The target was ADP-ribose pyrophosphatase from Sulfolobales.

Target sequence: MEYPLVAVGGVIFNKQRKVLLVKRKNPPNKGSWAIPGGKVKYGETLEEAVKREIKEETNLDVRVKELLAIVEIIKEGFHYVILDFVCENIEGKLMASSDAEDARFFSLDELTNISVSPTTIEMLKRYFDGEKTPIIITERSTQISK

Starting binder: GLTQAEQDELLRQAWKRKARQIREGAGGDQELKDVAQAAEDDPDDFLFLMIHHGPDPTPAPRLVLRALAQVIREVAAEFRAQ

The predicted pose of the binder on its target:
Amino acid sequence: MEYPLVAVGGVIFNKQRKVLLVKRKNPPNKGSWAIPGGKVKYGETLEEAVKREIKEETNLDVRVKELLAIVEIIKEGFHYVILDFVCENIEGKLMASSDAEDARFFSLDELTNISVSPTTIEMLKRYFDGEKTPIIITERSTQISK
Amino acid sequence: GLTQAEQDELLRQAWKRKARQIREGAGGDQELKDVAQAAEDDPDDFLFLMIHHGPDPTPAPRLVLRALAQVIREVAAEFRAQ
């Protein structure tokens, strides 16, 4: 892709500072966990996109807070700019959608025991270490192949 | 020329066609059929999930991902030539 694609994610913490992840039900990456999120649709603001994705995937209504991270992923022929926001649950009962098999809160330590993106792990580790937000992560393939 | 929305829709349709071709050509490879079907159904979601969720892709998701990436480059080049 010669133009970047834009996506958003919603980072929701509970009182124990665990992060909400959703488990994929179907291909691709069936069984992997990720923060809820997706591509920004034409005509949406970033806030509208993250609220929509969280509602669709978890049934939660949220207030969008600060920008936690900007993640640039340049690999496999794609360029994504992902904007991850801290979100605060205000209403709704947590319920995994038809596209997600499950939704659960995880501590940082528990992430080593599940399939989850290394980029998501890095973002959360740096955030918990107190790095000033927004955290900038750039993942670029350094391998000459493809 | 085309508006951004029109360009996006043309790209989406090109992705769906490519995913369908892969699915129809997969023979007995059920994993490839299933992955290609997911891309055909909603290529935008497929691409985001392949990039943002979980570990590096296995062969079947990677094949579909790369095929869709090539379509993007071809379509983008066509728009620049206009």

Nothing was measured in a lab: every structure and every effect below was a computed prediction.

## Step 1: A38L and L47A

Following A38L and L47A, the complex showed impaired predicted binding. Binder Ala38 had grazed target Pro27 and Pro28, while binder Leu47 had rested against target Phe78. The variant could not be placed reliably, so crowding at the prolines and lost hydrophobic cover on Phe78 were only possible explanations. The starting design remained the current lead.

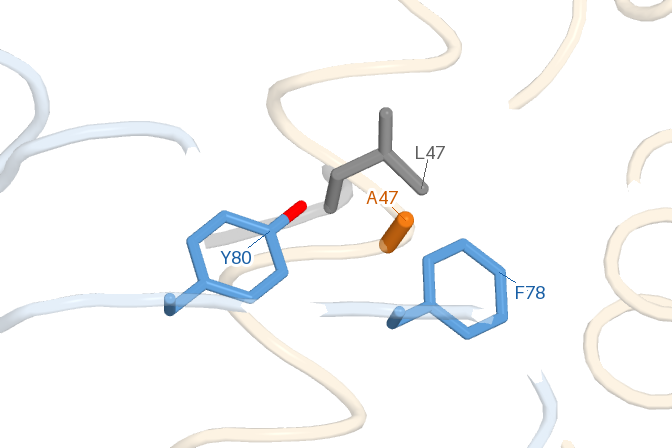
L47A near target Phe78 and Tyr80, with the old side chain gray, the new one orange and target residues blue. Throughout, dashed lines are the polar contacts of just the one model drawn; some don't hold up in repeat predictions, and the text doesn't count them.

## Step 2: L65N and I72F

L65N and I72F lowered predicted affinity and were dropped. In binder helix 4, Leu65 had touched target Glu76 and Phe78, and Ile72 had touched target Met1 and Phe78. One neighbor of that aromatic ring thus became polar and another bulkier, but the modelled binding position was too uncertain to reveal new contacts.

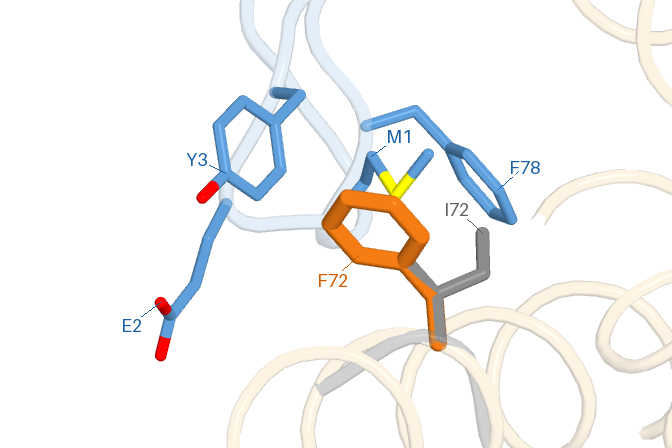
I72F, with the variant overlaid on the earlier pose, near target Met1, Glu2, Tyr3 and Phe78.

## Step 3: H53E and R66S

H53E and R66S left predicted binding about as it was. Binder Glu53 kept the histidine's contact with target Ala34 but not Arg24, and binder Ser66 gave up a salt bridge to target Glu76. Neither lost interaction appeared essential, and the current lead stayed unchanged.

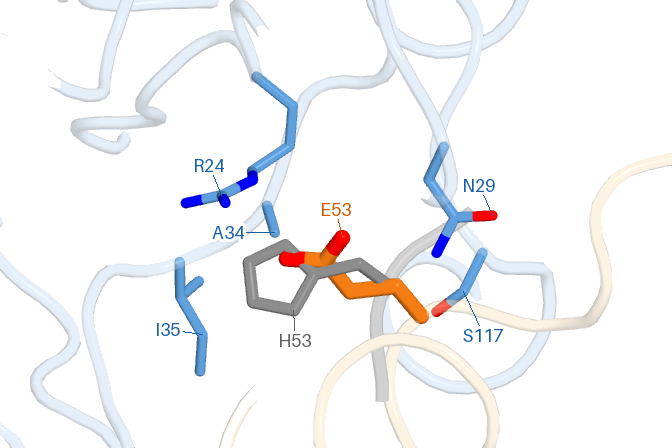
H53E among target Arg24, Asn29, Ala34, Ile35 and Ser117.

## Step 4: P61E and I72K

In silico, P61E and I72K raised affinity greatly. Binder Pro61 had made no steady contact, whereas Glu61 lay against target Pro28 and hydrogen-bonded to the backbone of Asn29. Binder Lys72 retained the isoleucine's contact with target Phe78 and added a hydrogen bond to the Gly77 backbone. Lysine plausibly suited this site because its carbon chain can cover a ring while its amine reaches a carbonyl.

Binder Gln4 and Asp8 also gained hydrogen bonds to the backbone of target Met1. Both mutations entered the current lead, sharing the credit.

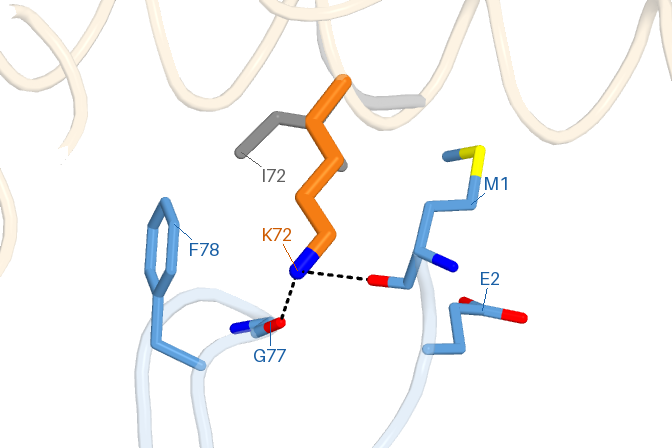
I72K, with the old binder overlaid on the new pose, near target Met1, Gly77 and Phe78.

## Step 5: W15P and A76M

Here W15P and A76M were examined, and predicted binding was sharply diminished. Binder Trp15 had leaned on target Phe78, a contact that proline lost. Proline may also have distorted helix 1, since binder Gln4 and Asp8 let go of target Tyr3. Binder Met76 met target Glu2 more fully than alanine had, but the pair was discarded.

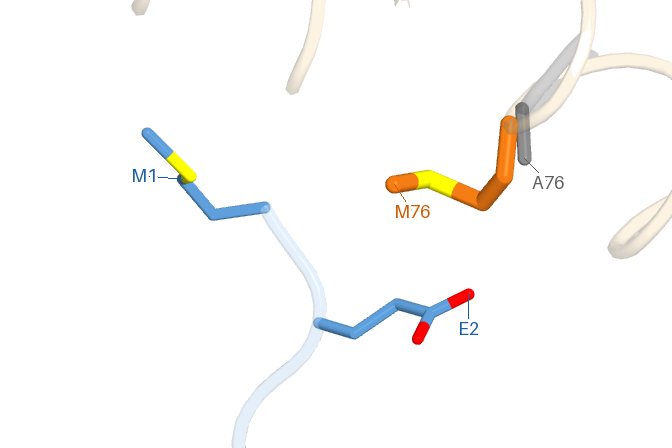
A76M beside target Met1 and Glu2.

## Step 6: Q4Y and A69N

Following Q4Y and A69N, modelled binding was impaired. Binder Tyr4 stayed against target Tyr3, but both it and binder Asp8 lacked the earlier hydrogen bonds to target Met1. Binder Asn69 bonded to the backbone of target Glu76 and touched Phe78, where alanine had only brushed them. These additions apparently did not compensate, and neither mutation was kept.

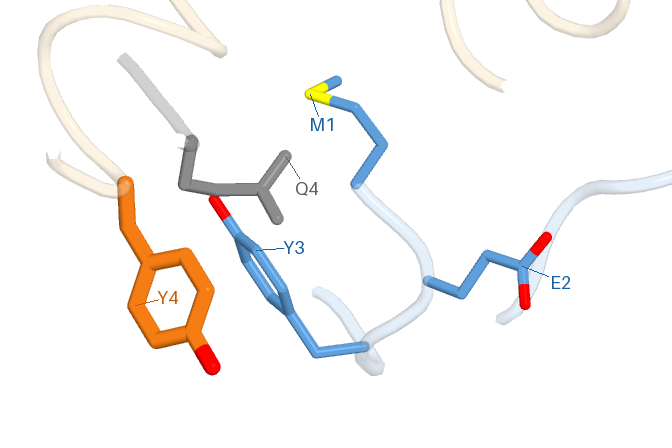
Q4Y beside target Met1, Glu2 and Tyr3.

## Step 7: D44M and E61T

With D44M and E61T, computed affinity went down. Binder Met44 exchanged a faint contact with target Lys39 for one with Leu5. Binder Thr61 lost the hydrogen bond to target Asn29 and only skimmed Pro28, perhaps because it lacked glutamate's reach. The current lead stood.

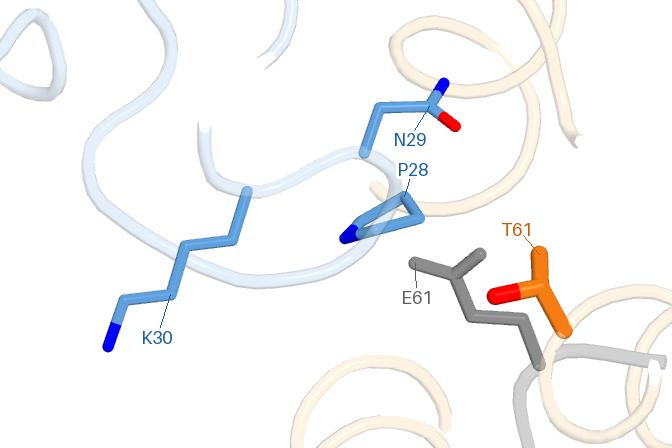
E61T near target Pro28, Asn29 and Lys30.

## Step 8: I51V and E61L

I51V and E61L greatly weakened predicted binding and were rejected. Binder Ile51 had nestled among target Lys75, Glu76, Phe78 and Tyr80, whereas the smaller valine contacted Ile73 and Ile82, suggesting that helix 3 had shifted. Binder Leu61 still touched target Pro28, but its side chain could not hydrogen-bond to Asn29.

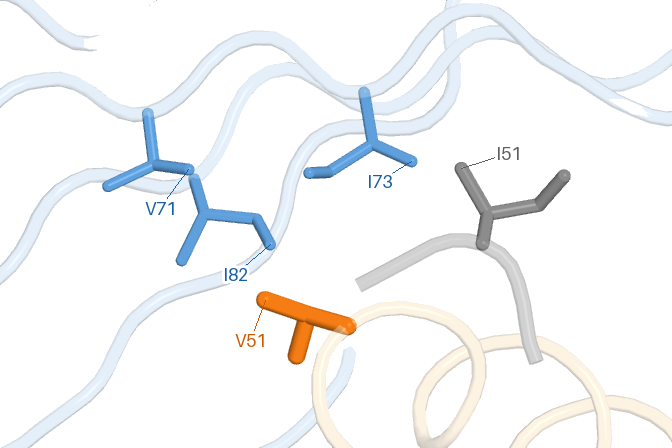
I51V, with the old binder overlaid on the new pose, near target Val71, Ile73 and Ile82.

## Step 9: L47Y and A69M

In silico, L47Y and A69M lowered affinity steeply. Binder Tyr47 kept contact with target Phe78 and bonded to the Glu76 backbone, while binder Met69 pressed on that same glutamate. However, binder Ile51 lost target Tyr80, and binder Lys72 lost target Phe78. The added bulk may have displaced these neighbors, and the pair was set aside.

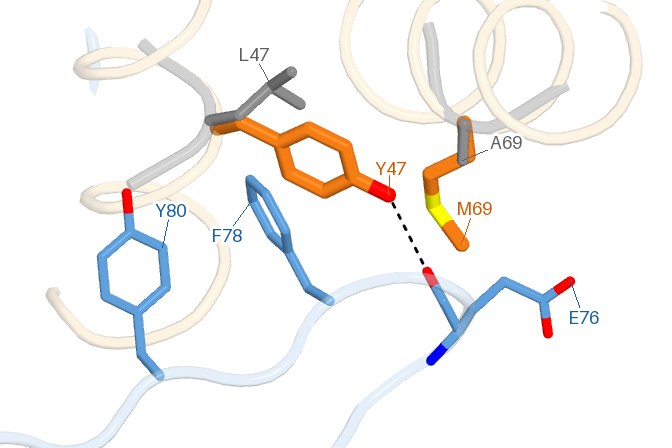
L47Y and A69M near target Glu76, Phe78 and Tyr80.

## Step 10: V35I and V75W

This step examined V35I and V75W, which diminished predicted binding. Binder Ile35 touched target Pro27 just as valine had. Binder Trp75 lost the valine's contact with target Met1, as did binder Leu11 and Asp8 theirs, suggesting that a large ring fitted poorly near the target's N-terminus. Neither mutation was retained.

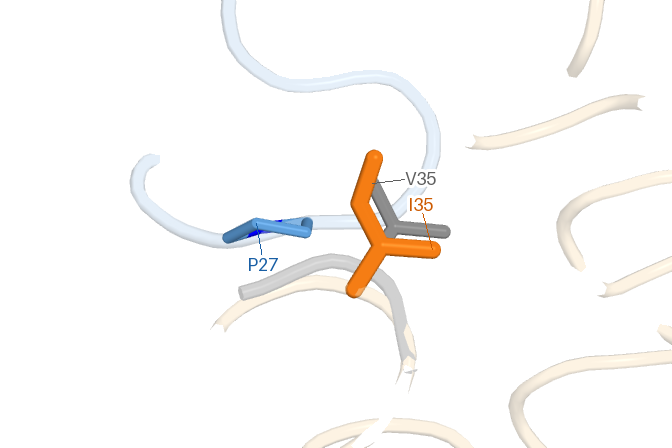
V35I beside target Pro27.

## Step 11: E61H and K72M

Following E61H and K72M, modelled binding was severely impaired. Binder His61 only grazed target Pro28, and binder Met72 stayed on target Phe78, but the hydrogen bonds to target Asn29 and Gly77 were both gone. Nonpolar contact alone seemed insufficient at this pair of positions, and the current lead was unchanged.

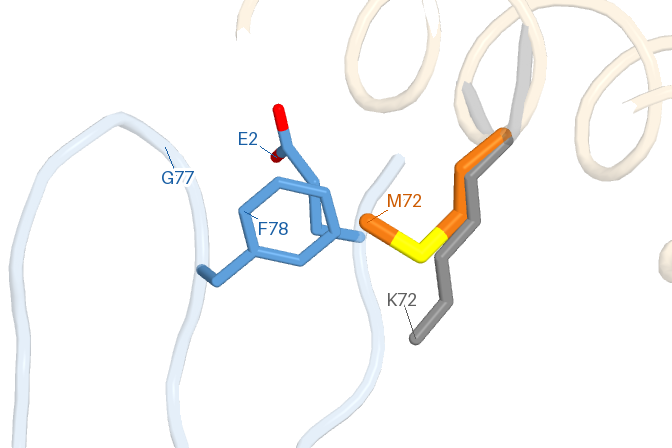
K72M, with the old binder overlaid on the new pose, near target Glu2, Gly77 and Phe78.

## Step 12: H52V and H53Q

With H52V and H53Q, computed affinity went up. Binder His52 had touched target Ile73 and Ile82, while valine sat against Tyr80 and Ile82, a hydrophobic strand surface that plausibly suited a compact nonpolar group. Binder Gln53 preserved the contact with target Ala34. Nearby, binder Phe48, Leu49 and Pro55 gained contacts with target Gly38, Arg24 and Asn29, respectively. Both mutations joined the current lead, although their contributions could not be separated.

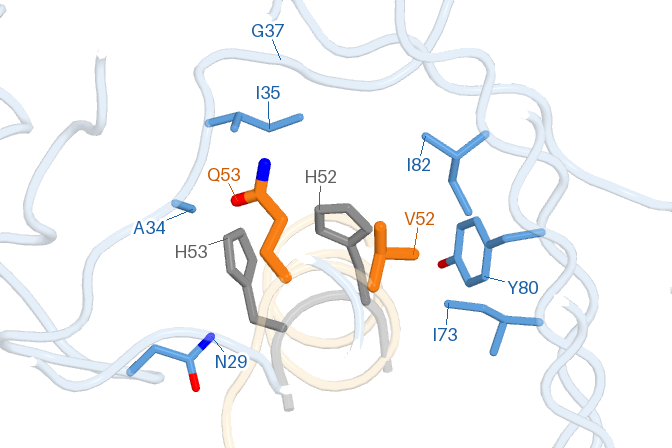
H52V and H53Q near target Ala34, Ile73, Tyr80 and Ile82.

## Step 13: D8R and P55Y

D8R and P55Y weakened predicted binding and were dropped. Binder Asp8 had hydrogen-bonded to target Met1 and Tyr3, whereas the longer, positive arginine merely brushed Leu5. Binder Tyr55 left the proline's partners, target Asn29 and Ser32, for Val116, Ser117 and Pro118. The loosened hold on the target's N-terminus may have outweighed this new packing.

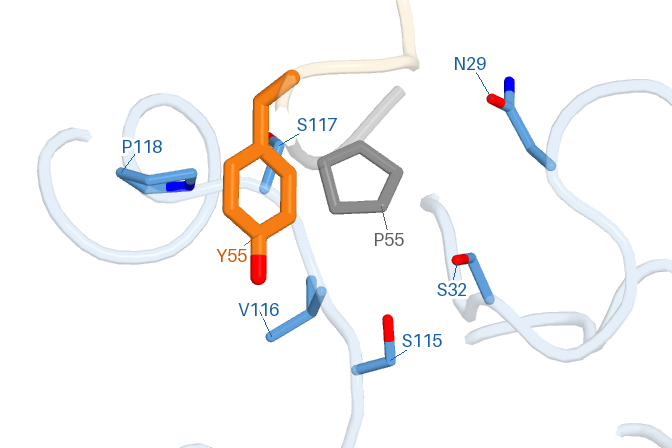
P55Y near target Asn29, Ser32, Val116, Ser117 and Pro118.

## Step 14: M50V and P55G

In silico, M50V and P55G scarcely altered affinity. Binder Val50 maintained the methionine's contact with target Pro28. Binder Gly55 lost target Asn29 and Ser32 and only skimmed Ser117 and Pro118, so the proline's packing seemed dispensable. The pair was not carried forward.

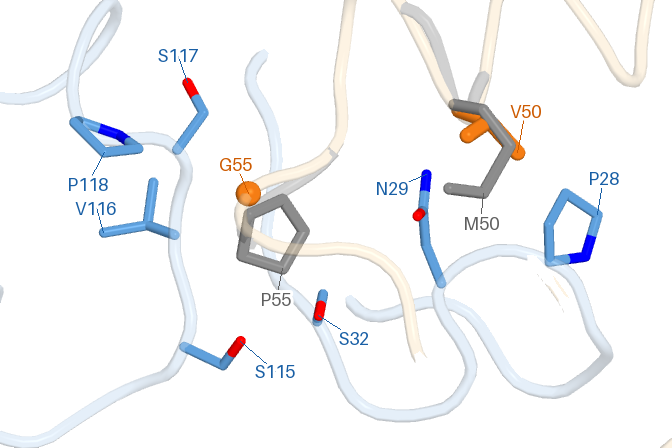
M50V and P55G near target Pro28, Asn29, Ser32, Ser117 and Pro118.

## Step 15: I51Y and K72V

Here I51Y and K72V were examined, and predicted binding was greatly diminished. Binder Tyr51 kept target Phe78 but traded Tyr80 for Lys75. In the current lead, Lys72 bonded to the backbones of target Met1 and Gly77 and lay against Met1 and Phe78. Valine, with no side-chain donor, simply touched target Glu76 and Gly77. Either change could have been costly, and both were rejected.

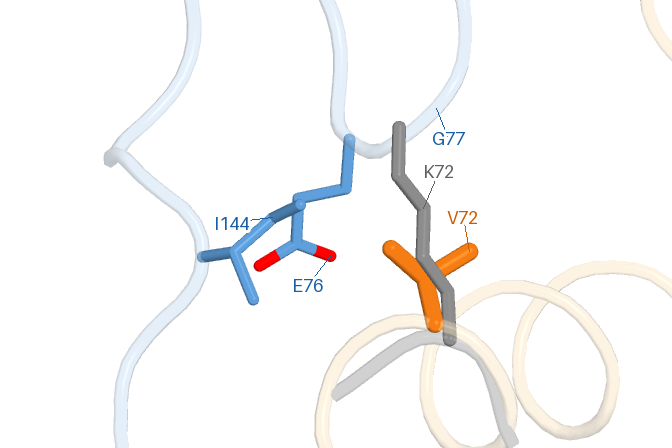
K72V, with the old binder overlaid on the new pose, near target Glu76, Gly77 and Ile144.

## Step 16: A69V and K72S

Following A69V and K72S, the complex showed weaker modelled binding. Binder Val69 kept target Glu76 but exchanged Phe78 for Ile144. Binder Ser72 hardly reached target Phe78 and made neither of lysine's hydrogen bonds, suggesting that this position needed length as well as polarity. The current lead held.

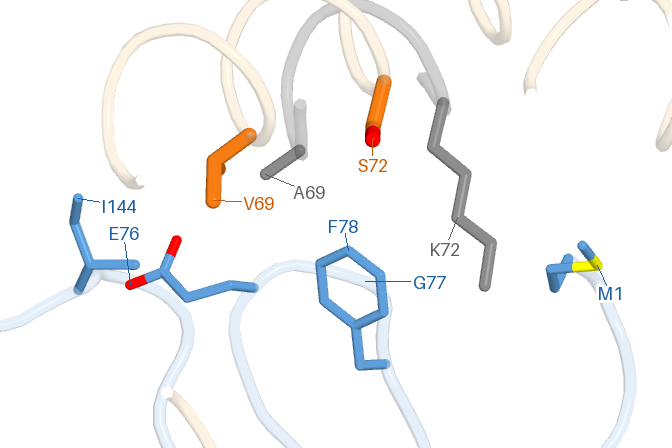
A69V and K72S near target Met1, Glu76, Gly77, Phe78 and Ile144.

## Step 17: I51Q and K72V

With I51Q and K72V, computed affinity fell sharply. Binder Gln51 hydrogen-bonded to target Lys75 and touched Tyr80 and Ile144, but lost Phe78. Binder Val72 touched that ring without replacing lysine's hydrogen bonds. K72V had now featured in two large losses, though always alongside a change at binder position 51. The pair was discarded.

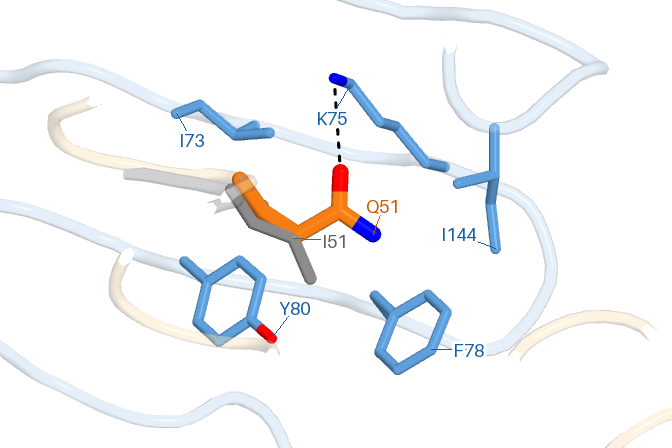
I51Q near target Lys75, Phe78, Tyr80 and Ile144.

## Step 18: Q4P and R66S

Q4P and R66S left predicted binding essentially as it was and were not adopted. Binder Pro4 lost the glutamine's contacts with target Met1 and Tyr3, and binder Ser66 lost a light touch on the target's C-terminal tail. Binder Arg62 gained a salt bridge to target Glu76. Either the lost contacts mattered little or that bridge offset them.

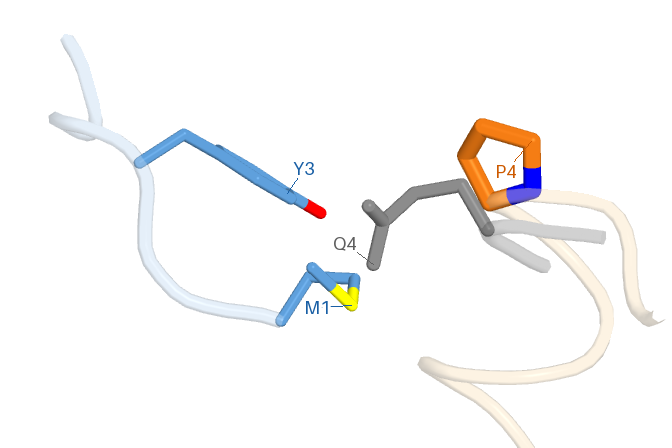
Q4P beside target Met1 and Tyr3.

## What the predictions favored

The best design came from step 12. It carried H52V, H53Q, P61E and I72K, and was predicted to bind far better than the start, with a confidently modelled interface.

Final binder: GLTQAEQDELLRQAWKRKARQIREGAGGDQELKDVAQAAEDDPDDFLFLMIVQGPDPTPAERLVLRALAQVKREVAAEFRAQ

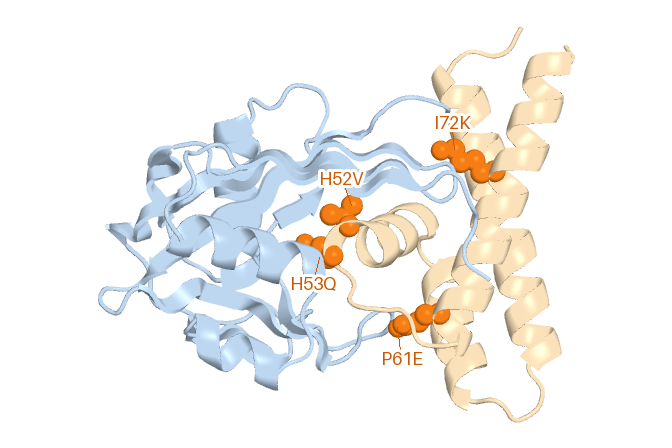
The whole final complex, with the target pale blue, the binder pale orange and side chains that differ from the start as orange spheres.

The predictions favored a hydrophobic center, with binder Trp15, Leu47, Phe48, Ile51 and Val52 covering the target patch formed by Phe78, Tyr80 and Ile82, and binder Phe46, Leu49 and Met50 surrounding target Pro28. Around it, they favored polar side chains that reached exposed backbone: binder Glu61 for target Asn29, binder Lys72 for target Met1 and Gly77, and binder Asp8 for target Met1.

Every replacement of Glu61, Lys72 or Ile51 accompanied weaker predicted binding, as did larger residues at binder positions 69 and 75 and proline at 15. Binder positions 50, 53 and 66 appeared more tolerant. Because mutations came in pairs, these preferences remained inferences, but together they argued against buying new contacts at the cost of the packing on target Phe78 and Tyr80 or the backbone hydrogen bonds made by binder Glu61 and Lys72.